Biochemist: The target is a heme-binding protein from Demequina: MSAAPAEPQPAVDRRTQLELQDAELTLARFDLDDAWWLGSWIVAHSREHSYRVAVDIRRVNQVLFHAALPGATPDNEHWIAQKSATCLRMERASSLVSLQFEAMGLDPLRGWLPEGALAAGGSVPIKVTGAGTVAAVTVSGLSSDDDHDVAVAALEALREHQG

The starting nanobody, numbered sequentially along its chain, is: EVQLVESGGGLVQPGGSLRLSCTASGMIDDIRIMGWYRQAPGNQRELAATIAFAGAKAYADSVKGRFTISRDKNTVYLQMNSLKPEDTAVYYCHLELRITLDESEYYWGQGTQVTVSS

Folding the sequences together gives this model.
């Protein structure tokens, strides 16, 4: 069957998609071996697709994994700091925080959060059953949506790995 | 021209299973998202399941645990288990192509009827 370009029908509401992912994505545990596994997955995936990204997994006061792949720049480090701070403070994906600001009529890139942290997509909370958000995984270097999707796919892969 | 070829719909009894497939062909350069939406009579079209290029998935609460989405290159599959009368709807294949850094194009299949009835 031939497909035409979509009329302006309700395409996927990105917010709805993100909310469904966030509600479902919880791990049984997250230790330092898991952090290594998760970061390594993202690096391998990114290298396979020649992504020019930096990857970060951190707690509030501790970096657990960090890699800058070929083509990453110091600007990626700036965005990792902004995105992960947003994610850790709000305990929500930075994509969701960004959309919440937009829904309120606020520019998510205006530093509304304490310390001026910016709400750009690409940082996803690492949540553990019974413990809540314990860390954030962040990708920087693709579009905000793609950065987010890589992080979520990696977490889904880790959850499957944990069995 | 982009074409979406859907298959797998039909009539099934409650508790049964169906597997939908949809293959995108033509000028397919950069798939961002593929998936399935459904529309029951009198309702708005709603997300059933989507999968992003990297593998990130989203499922509606109403199908979570019963439906499984997967993708192999340009083909998306929806395995629908434990079907209920409430799952009766037209299921539309959805495709989002990235055209430029800031632009996407969206495509819909013609839809395939799924009917869950005794």
């Amino acid at each position: 069957m031939s497909a035409a370009p979509a009329e302006p029908q309700p395409a996927v509401d990105r917010r709805t998609q993100l909310e469904l992912q966030d509600a479902e994505l919880t791990l049984a545990r997250f230790d330092l071996d898991d952090a290594w596994w998760l970061g390594s997955w993202i690096v391998a995936h990114s290298r396979e697709h020649s992504y020019r990204v930096a990857v970060d997994i951190r707690r509030v006061n501790q970096v657990l994994f960090h890699a800058a792949l070929p083509g990453a720049t110091p600007d990626n480090e700036h965005w990792i700091a902004q995105k992960s701070a947003t994610c850790l403070r709000m305990e929500r994906a930075s994509s969701l925080v960004s959309l919440q600001f937009e829904a309120m009529g606020l520019d998510p890139l205006r530093g509304w959060l304490p310390e001026g942290a910016l709400a750009a997509g690409g940082s996803v909370p690492i949540k553990v059953t019974g413990a809540g958000t314990v860390a954030a995984v962040t990708v920087s270097g693709l579009s905000s949506d793609d950065d987010h999707d890589v992080a979520v796919a990696a977490l889904e892969a880790l959850r499957e790995h944990q069995g | 021209e982009v074409q979406l070829v859907e298959s797998g719909g039909g009539l099934v009894q409650p508790g049964g299973s169906l597997r939908l497939s949809c293959t995108a062909s033509g000028m397919i350069d950069d798939i961002r998202i593929m998936g399935w939406y459904r529309q029951a009579p009198g309702n708005q079209r709603e997300l059933a399941a989507t999968i992003a290029f990297a593998g990130a998935k989203a499922y509606a609460d109403s199908v979570k645990g019963r439906f499984t989405i997967s993708r192999d290159k340009n083909t998306v599959y929806l395995q629908m288990n434990s079907l209920k009368p409430e799952d009766t709807a037209v299921y539309y294949c959805h495709l989002e192509l990235r055209i430029t850094l800031d632009e996407s194009e969206y495509y819909w299949g013609q839809g395939t009827q799924v009917t869950v009835s005794s």

Structural biologist: All the structures and binding effects here are computed predictions, not measurements.

Biochemist: The first candidate is Phe53→Leu/Ala56→Asn, in the binder's CDR2. Phe53 rests against the target's His49, and Ala56 against Asp149, Val152 and Ala153. Could this cost the binder some of its grip?

Structural biologist: Yes, the predicted grip loosens sharply, and no reliable binding arrangement emerges. Losing the ring or crowding the alanine's site could be responsible. The starting design remains our reference.

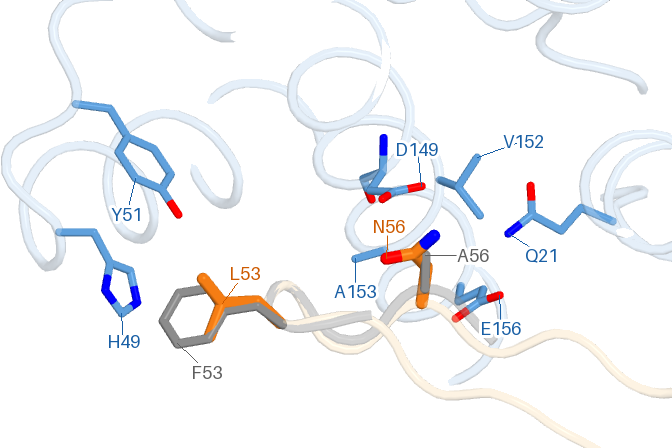
Phe53→Leu/Ala56→Asn overlaid on the reference pose, with old side chains gray, new ones orange and target residues, including His49, Asp149 and Val152, blue. Dashes in these pictures mark polar contacts in a single prediction; the text goes by what most predictions agree on, which may be fewer bonds.

Biochemist: Any binding penalty from Leu101→Arg/Tyr107→Leu in CDR3? Leu101 has no lasting contact, while Tyr107 lies against the target's Ala4 and Pro5.

Structural biologist: None; it's a predicted bonus, and this becomes the reference. Arg101 hydrogen-bonds to the backbone of the target's Leu142 and touches Ser143. Leu107 makes no consistent contact, and the binder's Leu4 and Tyr106 let go of the target's Ala3 and Ala6. Arginine's long reach may outweigh those losses, though neither mutation is tested alone.

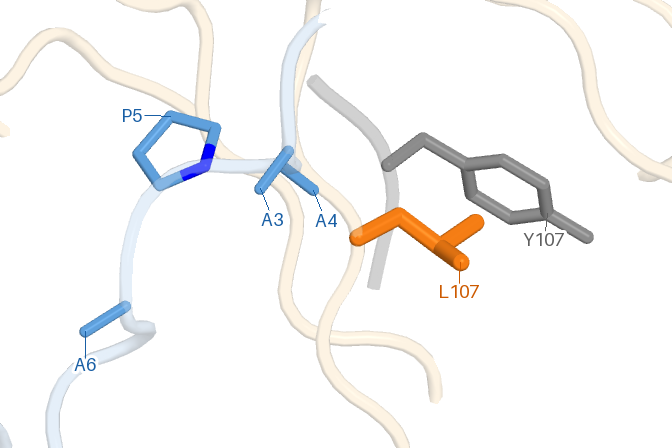
Tyr107→Leu beside the target's Ala4 and Pro5.

Biochemist: Is Tyr59→Glu/Arg101→Glu a stronger or weaker binder than the reference? Tyr59, in CDR2, grazes the target's Leu20 and Glu24, and Arg101 holds the Leu142 backbone.

Structural biologist: Much weaker in the prediction, with no dependable pose. Glutamate cannot donate arginine's hydrogen bond, and both mutations add negative charge near an acidic surface, so either could hurt.

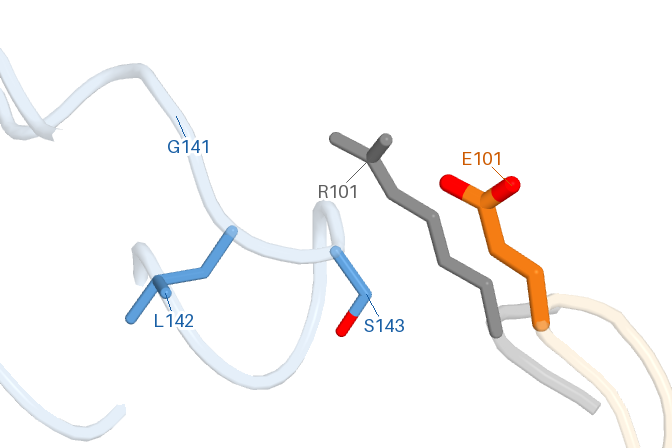
Arg101→Glu overlaid on the reference pose near the target's Leu142 and Ser143.

Biochemist: Could Ile33→Gly loosen the grip? This CDR1 isoleucine only brushes the target's Arg14 and Gln17.

Structural biologist: No, the modelled grip tightens, so we carry it forward. Gly33 has no stable contact, but the binder's His94 now meets the target's Val12. Removing a branched side chain may let the surfaces settle together.

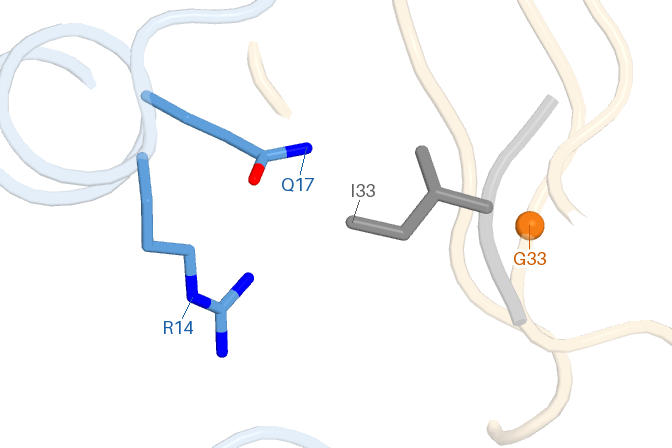
Ile33→Gly near the target's Arg14 and Gln17.

Biochemist: Any penalty from Thr100→Ala/Glu105→Asp? Neither CDR3 residue touches the target consistently.

Structural biologist: Yes, a heavy predicted penalty, leaving the binder's placement uncertain. The contacts don't explain it, and the reference stands.

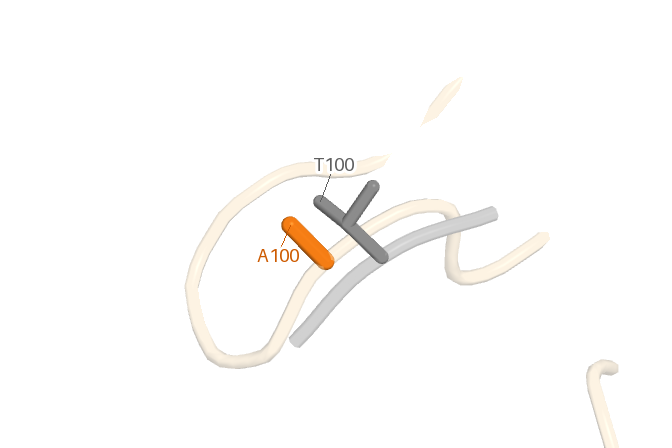
Thr100→Ala, with no target residue close enough to draw.

Biochemist: Is Phe53→Ile/Gly55→Ile stronger or weaker? Phe53 leans on the target's His49, and Gly55 skims Ala153 and Glu156.

Structural biologist: Far weaker, by prediction, and without a trustworthy pose. Isoleucine lacks phenylalanine's flat face, and at 55 it may strain the CDR2 turn. We can't separate those effects.

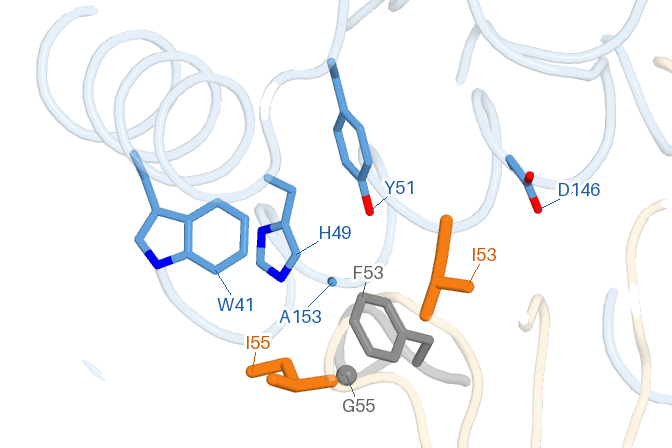
Phe53→Ile/Gly55→Ile near the target's His49, Tyr51 and Ala153.

Biochemist: Could Gly55→Asp/Thr100→Ala cost some grip? Gly55 is just within reach of the target's Ala153 and Glu156, while Thr100 holds nothing steadily.

Structural biologist: No, the computed grip tightens, giving a new reference. Asp55 only grazes Glu156 and Ala100 stays unengaged, but the pose shifts. The binder's Phe53 moves from the target's His49 to Tyr51, and framework residues Tyr37 and Arg45 reach the target's Asp13 and Pro5. The binder's Ala52 leaves Asp149, and its Lys64 loses a salt bridge to Glu24. The gain probably comes from this reseating, which I can't assign to either mutation.

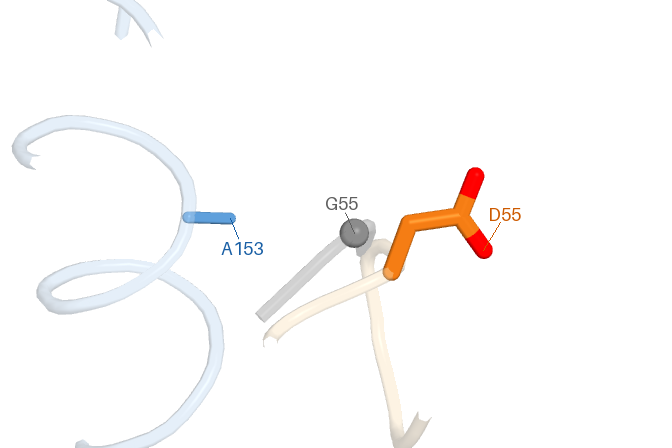
Gly55→Asp near the target's Ala153.

Biochemist: Any penalty from Arg32→Asn/Tyr106→Asn? Arg32, in CDR1, forms salt bridges with the target's Asp146 and Asp149, though it sits near the like-charged Arg14. Tyr106, in CDR3, lies against the target's Pro10.

Structural biologist: Yes, a large one is predicted, and no convincing complex forms. Asparagine offers neither a charge for the aspartates nor a ring for the proline, so both losses may matter.

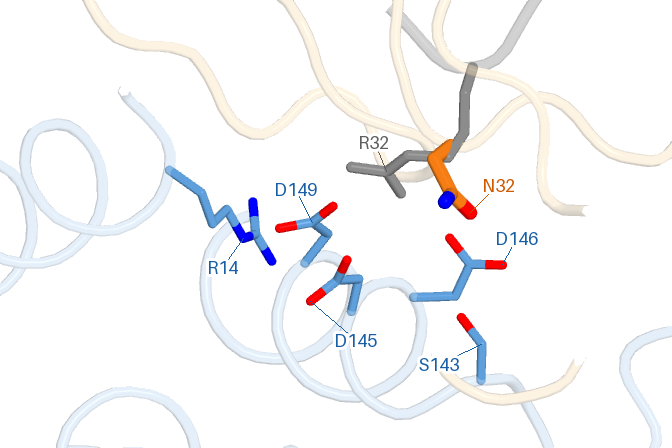
Arg32→Asn near the target's Arg14, Asp146 and Asp149.

Biochemist: Is Glu105→Asp alone stronger or weaker than the reference? Glu105 has no persistent target contact.

Structural biologist: Much weaker, as modelled. Asp105 makes none either; the binder's Arg32 gains contact with the target's Asp145, while its Arg45 loses Pro5. That hardly explains the drop, so I suspect an effect on CDR3's shape. This mutation may also account for the earlier result with Thr100→Ala/Glu105→Asp.

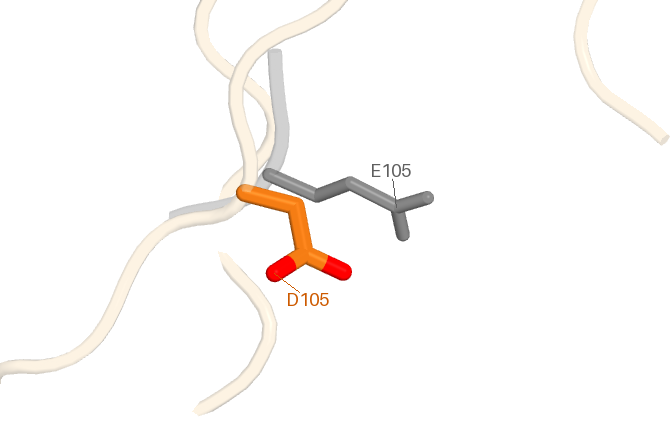
Glu105→Asp, with no target residue near enough to show.

Biochemist: Could Ala54→Glu weaken the hold? This CDR2 alanine sits against the target's Val150.

Structural biologist: Yes, the expected hold loosens greatly, with no well-defined pose. A long, charged side chain probably fits poorly in a snug nonpolar spot beside the target's Asp149.

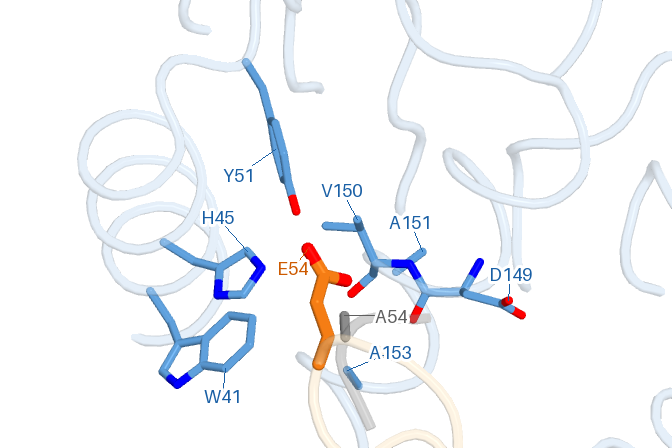
Ala54→Glu overlaid on the reference pose near the target's Tyr51, Asp149 and Val150.

Biochemist: Any penalty from Arg32→Val, at the residue that bridges the target's Asp146 and Asp149 next to Arg14?

Structural biologist: Yes, a severe predicted penalty, and the binder finds no reliable seat. This isolates position 32: the salt bridges appear to be worth much more than relief from any repulsion by Arg14.

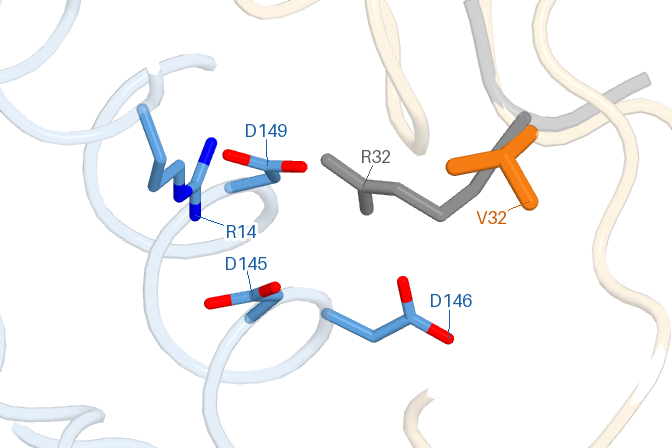
Arg32→Val near the target's Arg14, Asp146 and Asp149.

Biochemist: Is Asp29→Ser/Arg101→Asp stronger or weaker? Asp29, in CDR1, has no regular partner, while Arg101 lies along the target's Leu142 and Ser143 with its hydrogen bond to the backbone.

Structural biologist: Far weaker in the prediction, with the pose unresolved. As with glutamate, an acid at 101 forfeits the hydrogen-bond donor, although Ser29 could contribute too.

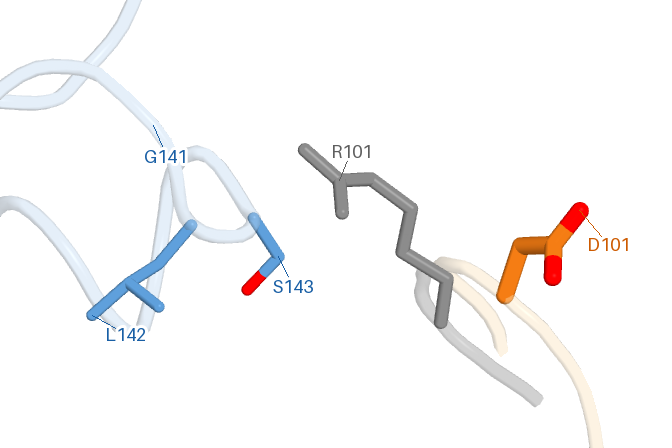
Arg101→Asp overlaid on the reference pose near the target's Leu142 and Ser143.

Biochemist: Could Ala54→Thr/Asp55→His cost some grip? Ala54 meets the target's Val150, and Asp55 lightly touches Glu156.

Structural biologist: Yes, the computed grip loosens markedly, and no credible arrangement appears. Threonine may crowd Val150, echoing glutamate there, or histidine may disturb the turn.

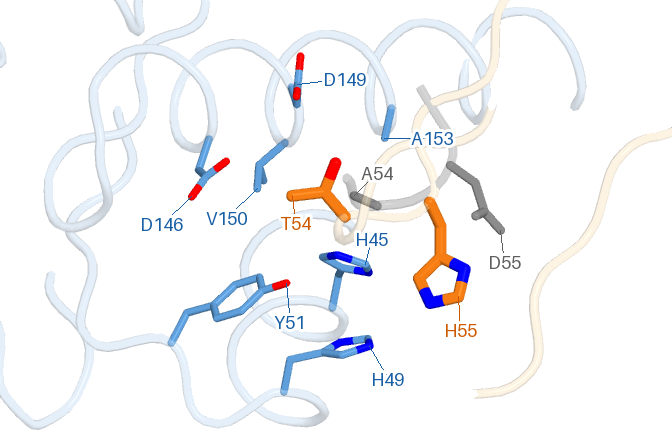
Ala54→Thr/Asp55→His near the target's Tyr51, Val150 and Ala153.

Biochemist: Any penalty from Phe53→Asn/Arg101→Trp? Phe53 nestles among the target's Tyr51, Asp146, Asp149 and Val150, with a backbone hydrogen bond to Asp149. Arg101 engages Leu142 and Ser143.

Structural biologist: Yes, the predicted penalty is large. Asn53 only skims Tyr51, Asp146 and Asp149, and Trp101 keeps both neighbors but loses the hydrogen bond. The binder's Glu96 also approaches the target's like-charged Asp145, and its Arg45 leaves Pro5. Both mutated sites seem to give up something useful.

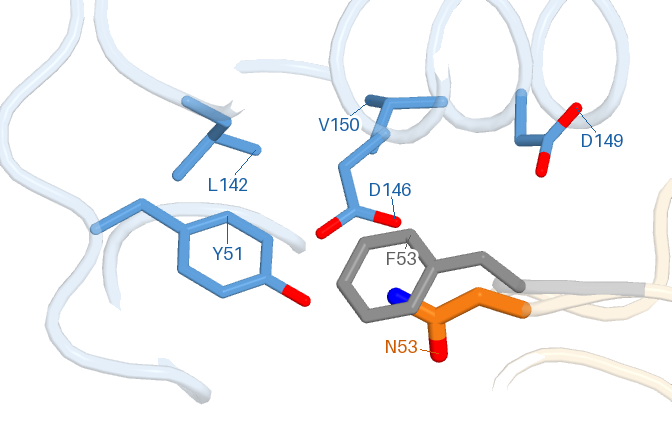
Phe53→Asn near the target's Tyr51, Asp146, Asp149 and Val150.

Biochemist: Is Asp55→Glu/Ala58→Tyr stronger or weaker? In CDR2, Asp55 brushes the target's Glu156, and Ala58 rests on Gln17.

Structural biologist: Much weaker, according to the prediction. Tyr58 contacts Gln17 and Gln21 and hydrogen-bonds to Asp149, while Glu55 grazes Ala153 and Glu156. The binder's Arg32 and Ala52 gain contact with the target's Asp145 and Asp149, respectively. However, Phe53 slips back to His49, losing its packing against Tyr51, Asp146 and Asp149. The added bulk may unseat that ring, at a cost the new contacts don't repay.

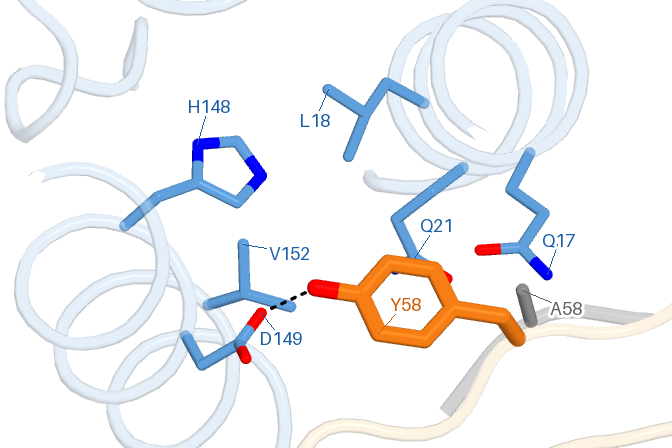
Ala58→Tyr near the target's Gln17, Gln21 and Asp149.

Biochemist: Which design comes out best overall?

Structural biologist: The one carrying Ile33→Gly/Gly55→Asp/Thr100→Ala/Leu101→Arg/Tyr107→Leu. It is predicted to bind far better than the start, with a confidently modelled interface. Its sequence is: EVQLVESGGGLVQPGGSLRLSCTASGMIDDIRGMGWYRQAPGNQRELAATIAFADAKAYADSVKGRFTISRDKNTVYLQMNSLKPEDTAVYYCHLELRIARDESEYLWGQGTQVTVSS

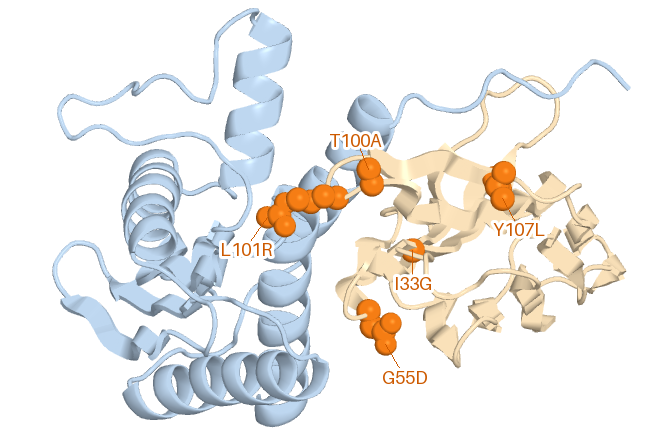
The final complex, with the target pale blue, the binder pale orange and side chains that differ from the start as orange spheres.

Biochemist: What does this target want from a binder?

Structural biologist: The predictions favor positive charge facing its acidic helix. The binder's Arg32 pairs with Asp146 and Asp149, Arg98 with Asp146, and Lys57 with Glu156. They also favor a long hydrogen-bond donor at binder position 101, reaching the target's Leu142 backbone.

In CDR2, they favor an aromatic ring at 53 beside the target's Tyr51, and small residues at 54, 56 and 58 against Val150, Val152 and Gln17. Glycine is preferred to isoleucine at 33. The binder's Tyr37, Arg45, Leu47, Tyr106 and Trp108 extend the interface along the target's N-terminal stretch and first helix.

The predictions argue against removing the charge at 32, putting glutamate at 54 or shortening Glu105, each costly alone. Acids at 101, nonaromatic residues at 53 and extra bulk at 55, 56 or 58 also look unfavorable, though that evidence comes only from paired mutations.